The target is the beta-barrel domain-containing protein from Sesamum annotated as retrovirus-related Pol polyprotein from transposon TNT 1-94-like.

Target sequence: MHVCADKSLFVSYQSISGRTVSMGNSSTAEVLGTGNEDLKFPLGRILSLKRVHHVPTVRRNIISGFAIVSEGYELAFKFNKVVIQQFGIFVSKGYLDDGLFKVRIENNNKTDVSDSIVLNVESSTL

Starting minibinder: MIEELIRLISKYGGKPPSEEGAKEYLEIFASAKTEEEFKEIYRFIVETNPDVLKYLANLGIRIEPEDQ

All structures and changes in binding described here are computed predictions, not measurements.

The first round mutates the binder's second helix with Glu19→Ile and Ala30→Ile, and predicted binding goes up. Ile19 rests against the target's Phe66, as the glutamate did. Where Ala30 only grazed the target, Ile30 packs against its Phe77 and Phe101. The larger hydrocarbon side chain plausibly fills this aromatic patch better, though either mutation could be responsible. This variant becomes the reference.

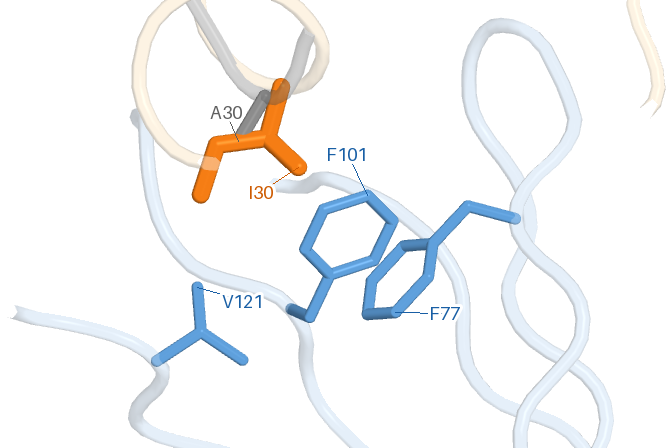
Ala30→Ile beside the target's Phe77, Phe101 and Val121, with the old side chain gray, the new one orange and target residues blue. These views use one predicted model apiece and draw its polar contacts as dashes; the description keeps to bonds found in a majority of the models.

The variant with Glu20→Asp, Ala32→Val and Leu56→Lys is expected to show far weaker binding than the reference. The binder adopts a different pose: loop position 32, formerly near the target's Phe79 and Leu96, now lies on its Phe66. Lys56 loses the leucine's light contact with that ring, and position 20 stays clear of the target. The mutations are dropped.

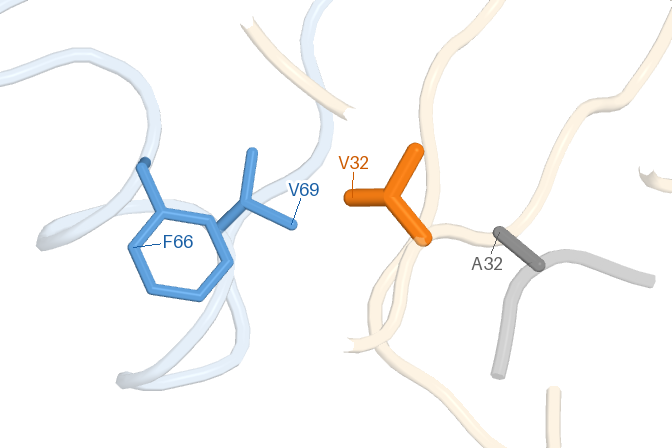
Ala32→Val with the target's Phe66 and Val69, the old binder laid onto the new pose.

The sequence containing Glu27→Asp, Thr34→Ile and Glu35→Leu is predicted to bind much more loosely, and is set aside. In the reference, Glu27 packs against the target's Glu122 and hydrogen-bonds to the backbone of its Ser123, while Thr34 brushes its Phe79 and Glu35 leans on it. The variant has no reliable pose, so what replaces these contacts is unknown.

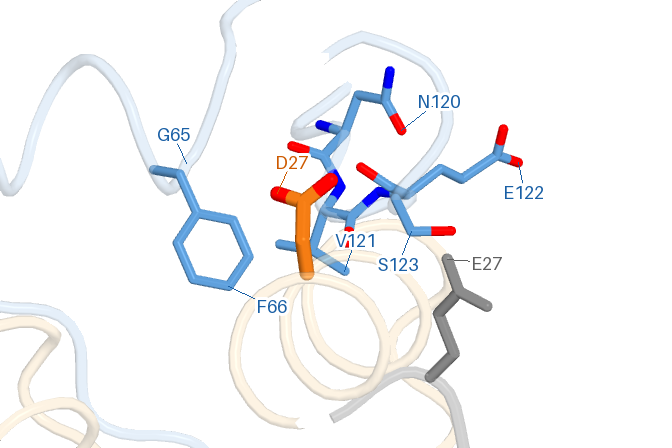
Glu27→Asp near the target's Phe66, Glu122 and Ser123, the variant laid onto the reference pose.

For Glu35→Asp, Phe38→Leu and Leu56→Ile, we'd expect binding far weaker than the reference's. Again the placement is uncertain. Glu35 and Phe38, on the third helix, normally cover the target's Phe79, with Phe38 also against its Lys78. Smaller side chains may not reach, and a β-branched residue at 56 may suit the fourth helix poorly. The reference stands.

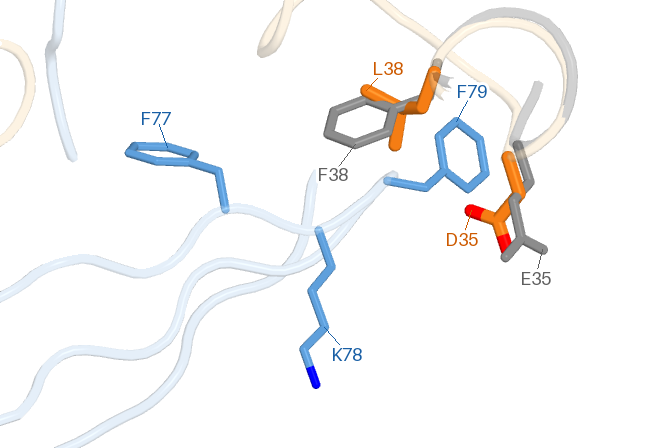
Phe38→Leu and Glu35→Asp near the target's Phe77, Lys78 and Phe79, the variant laid onto the reference pose.

With Ile19→Met, Lys23→Pro and Glu64→Gln, binding is expected to fall. Met19 leaves the target's Phe66. Pro23 keeps the lysine's partners, Phe66 and Ser123, although proline tends to strain a helix. On the binder's strand, neutral Gln64 retains a backbone hydrogen bond to the target's Phe77 but loses both packing and a salt bridge with its Lys78. None is kept.

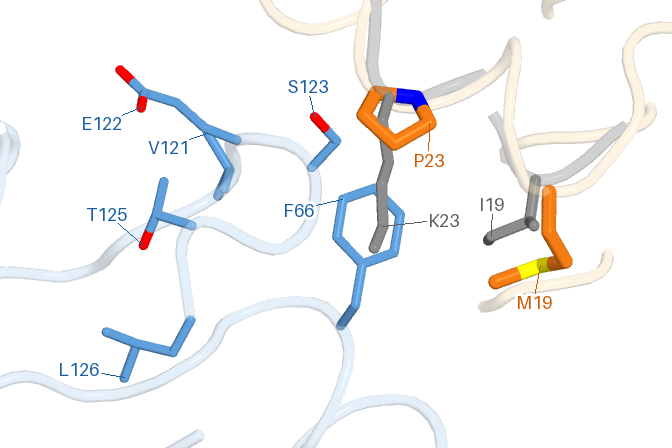
Lys23→Pro and Ile19→Met near the target's Phe66, Val121, Glu122 and Ser123.

Given Leu59→Tyr and Gly60→His, the binder is predicted to bind much less strongly, and both are discarded. Leu59 normally sits on the target's Phe66, and Gly60 makes a backbone hydrogen bond to its Leu75. The loop leading into the strand may need glycine's flexibility or lack room for two rings, but without a dependable pose this is conjecture.

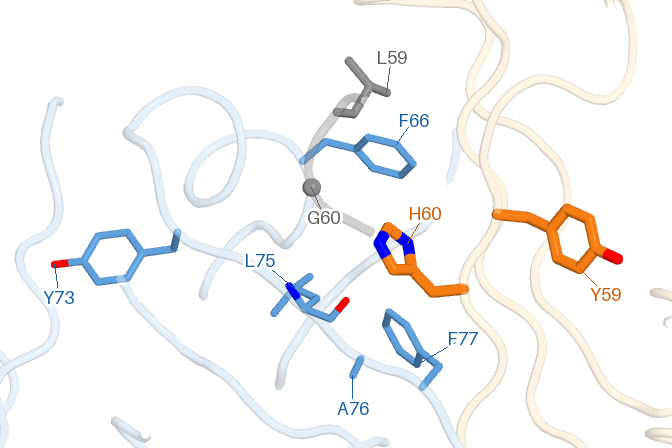
Gly60→His and Leu59→Tyr near the target's Phe66, Tyr73 and Leu75, the variant laid onto the reference pose.

The next round combines Leu56→Arg, Glu64→Asp and Asp67→His, and predicted binding heads sharply downward. No trustworthy pose emerges. Aspartate keeps the charge of Glu64 but may be too short for the target's Lys78, and His67 removes another acid near that lysine. Arg56 is also the third replacement for Leu56 to appear in a variant predicted to be much weaker. The reference is unchanged.

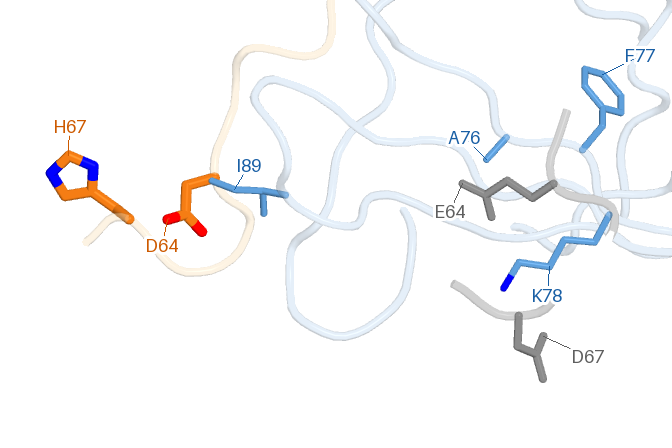
Glu64→Asp and Asp67→His near the target's Ala76, Phe77 and Lys78, the variant laid onto the reference pose.

The Ile30→Leu, Leu59→Gln and Arg62→Glu variant is expected to show far weaker binding, and is not carried forward. Leu30 still meets the target's Phe77 and Phe101 and adds its Val121. Glu62 preserves the backbone bonds to the target's Leu75 and Phe77 and packs on its Ala76. The visible loss is polar Gln59 leaving the target's Phe66, though the charge reversal at 62 could also matter.

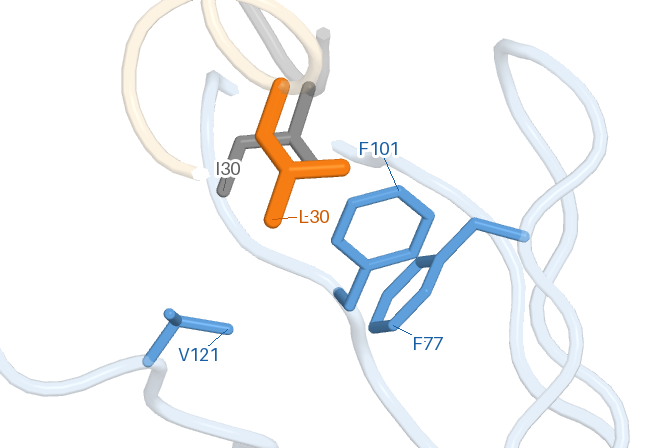
Ile30→Leu among the target's Phe77, Phe101 and Val121.

The sequence with Lys23→Ile, Glu27→Asp and Glu35→Gln is predicted to bind about as tightly as the reference, which stays. Ile23 keeps the target's Phe66 but not its Ser123, and the shorter Asp27 disengages. Gln35 still packs on the target's Phe79, suggesting that shape counts for more than charge there. The contacts of Glu27 look dispensable, unless gains such as Ile30 reaching the target's Leu96 compensate.

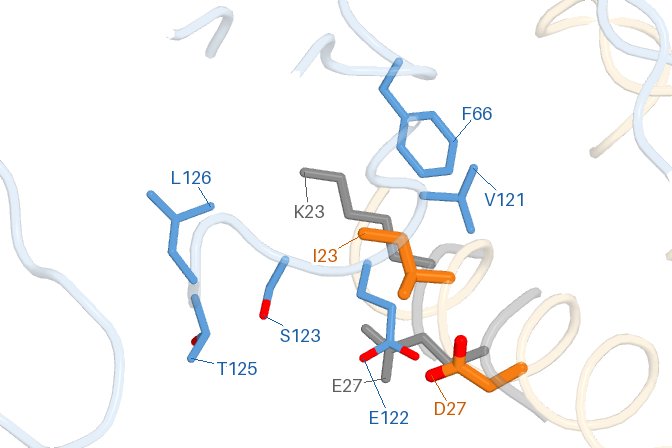
Lys23→Ile and Glu27→Asp near the target's Phe66, Val121, Glu122 and Ser123.

For Ala22→Val, Lys23→Ser and Glu27→Gln, we'd expect stronger binding than the reference's. Val22 reaches the target's Phe66, which alanine did not. Ser23 stays against that ring and hydrogen-bonds to the backbone of the target's Val121 and Ser123. Gln27 gives up the glutamate's hydrogen bond but removes a negative charge beside the target's Glu122. Any of these could help, and all three enter the reference.

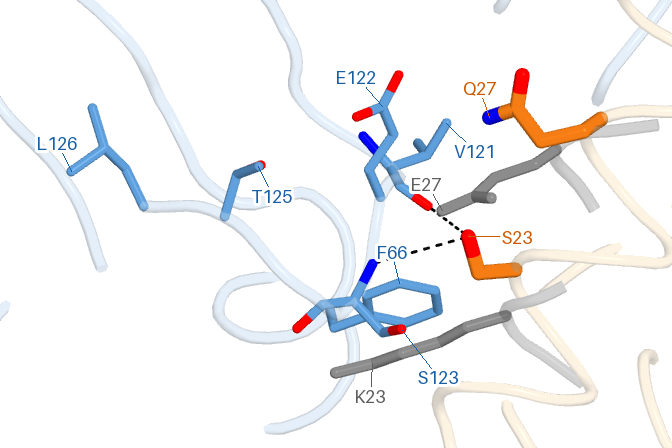
Lys23→Ser and Glu27→Gln near the target's Phe66, Val121, Glu122 and Ser123.

With Leu26→Ala and Glu35→Ile, binding is expected to fall steeply. Ala26 touches the target's Val121 but no longer its Phe77, probably leaving a hollow in the hydrophobic interface. Ile35 still lies on the target's Phe79, while nearby Phe38 loses its contact with the target's Lys78. Neither mutation is retained.

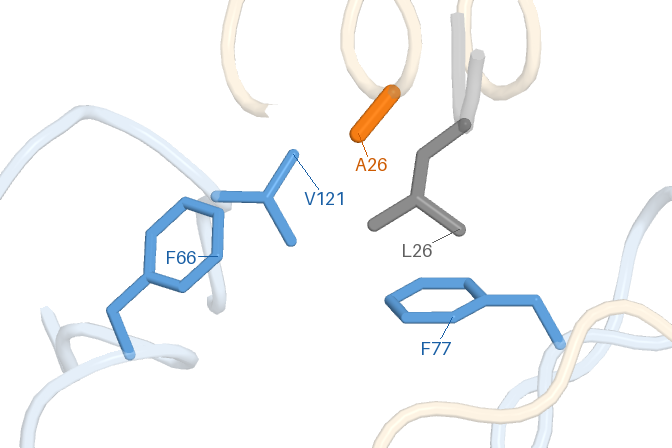
Leu26→Ala near the target's Phe66, Phe77 and Val121.

If the binder takes Met1→Ser, Ile2→Met and Thr34→Ser, it is predicted to bind more strongly. The first two positions stay away from the target, and Ser34 only skims its Phe79, as threonine did. A salt bridge appears between the binder's Asp67 and the target's Lys81, but the mutated residues' own contacts do not explain the gain. This becomes the reference.

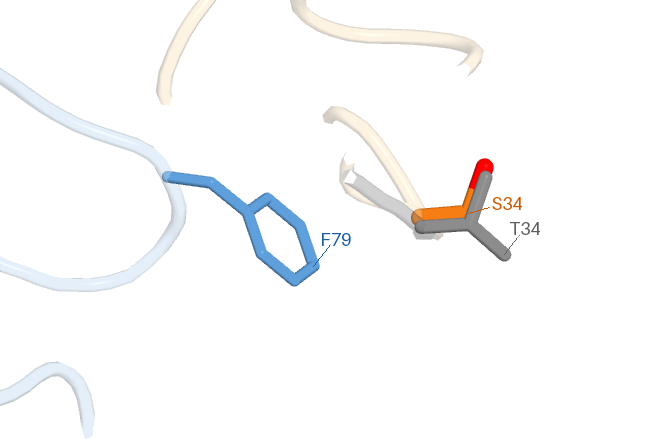
Thr34→Ser beside the target's Phe79.

The following round brings Gly21→Ala, Glu47→Lys and Ala57→Leu, and predicted binding stays about level. None of these helix positions holds a contact with the target, before or after. Elsewhere the binder gains some hydrophobic packing and loses the bridge from its Asp67 to the target's Lys81. The reference is kept.

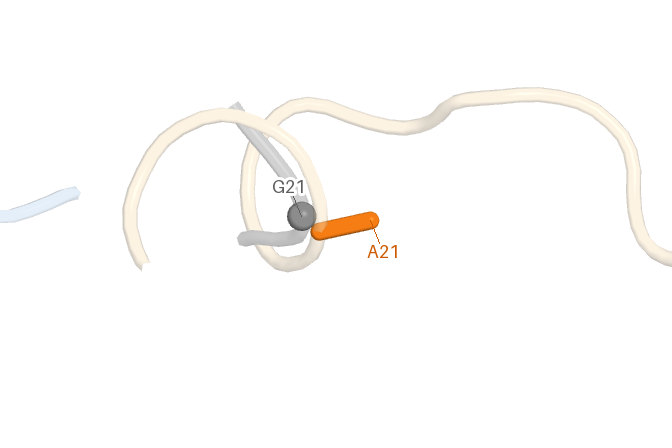
Gly21→Ala, with no target residue close enough to be drawn.

The Glu20→His, Ile63→Phe and Asp67→Glu variant is expected to show weaker binding, and is dropped. His20 remains marginal, and Phe63 packs on the target's Phe77, which isoleucine hardly reached. However, Glu67 does not hold the target's Lys81, the binder's Ser23 loses its bond to Val121, and its Ile30 leaves Leu96. The bulkier ring may be nudging the second helix aside.

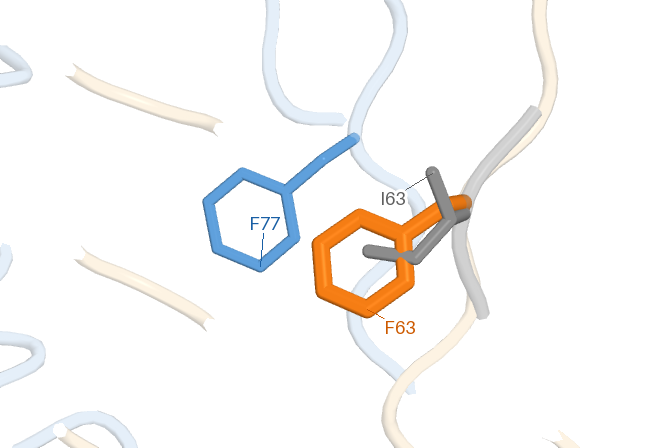
Ile63→Phe beside the target's Phe77.

The sequence containing Glu20→Tyr, Phe38→Ala and Glu64→Gln is predicted to bind more loosely, so the reference holds. Tyr20 gains packing on the target's Ser123, and Ala38 still touches its Phe79. But both Ala38 and Gln64 let go of the target's Lys78. Gln64 has now lost that salt bridge in two variants predicted to be weaker, which suggests the charge matters.

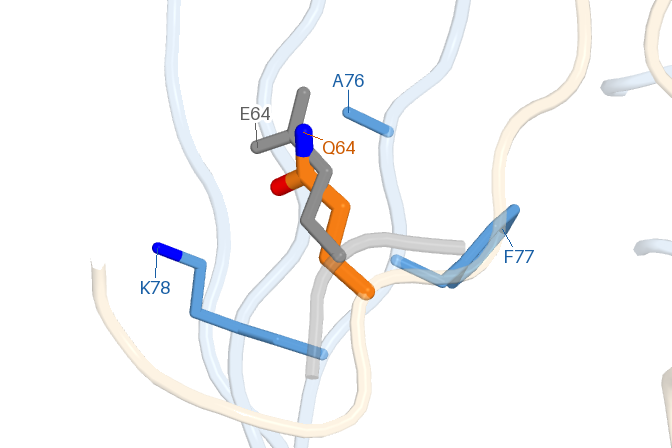
Glu64→Gln near the target's Ala76, Phe77 and Lys78.

For Leu26→His and Lys33→Leu, we'd expect far weaker binding, and neither is adopted. Loop position 33 stays at the fringe of the target's Phe79. His26 still contacts the target's Phe77, but the binder's Val22 and Ser23 come off Phe66, and Ser23 loses its bond to Val121. Taken with the alanine variant, this suggests position 26 needs both bulk and nonpolar character.

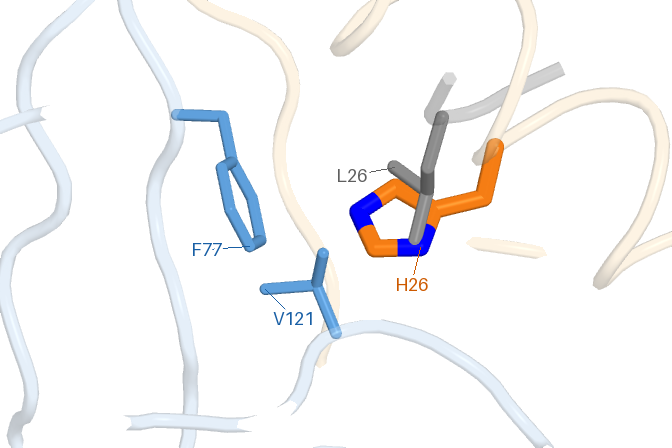
Leu26→His near the target's Phe77 and Val121.

The best design is the reference from round twelve, carrying Met1→Ser, Ile2→Met, Glu19→Ile, Ala22→Val, Lys23→Ser, Glu27→Gln, Ala30→Ile and Thr34→Ser. Its interface is confidently modelled, and its predicted binding is far stronger than the starting design's.

Final sequence: SMEELIRLISKYGGKPPSIEGVSEYLQIFISAKSEEEFKEIYRFIVETNPDVLKYLANLGIRIEPEDQ

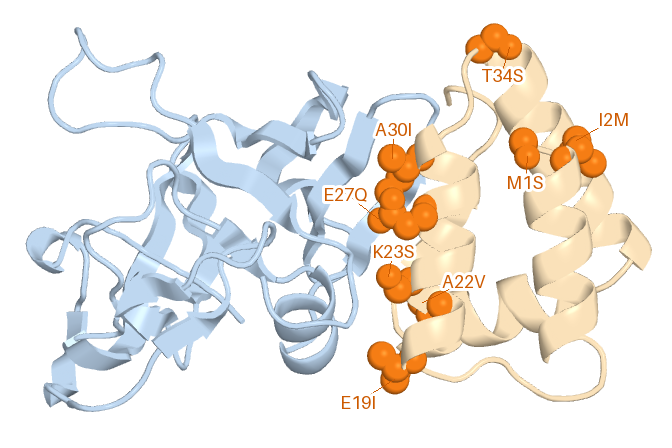
The final complex, with the target pale blue, the binder pale orange and side chains that differ from the start as orange spheres.

The predictions favor a binder that covers this target's hydrophobic residues with aliphatic side chains from the second helix: Val22 on the target's Phe66, Leu26 on its Phe77, and Ile30 on its Leu96 and Phe101. A small hydrogen-bonding residue at 23 suits the backbone of the target's Val121 and Ser123. Binder residues 60 to 64 pair with the target's strand at Leu75 and Phe77, and Ile61 adds packing on that ring. The target's Lys78 and Phe79 appear best served by an acidic Glu64, a large aromatic Phe38, and glutamate or glutamine at 35, with Asp67 reaching toward the target's Lys81.

The predictions discourage small or polar residues at binder position 26, shrinking Phe38, neutralizing or shortening Glu64, and replacing Leu56, Leu59 or Gly60. Because every round changes several residues at once, these preferences are inferred from combinations, and no single mutation's effect is established.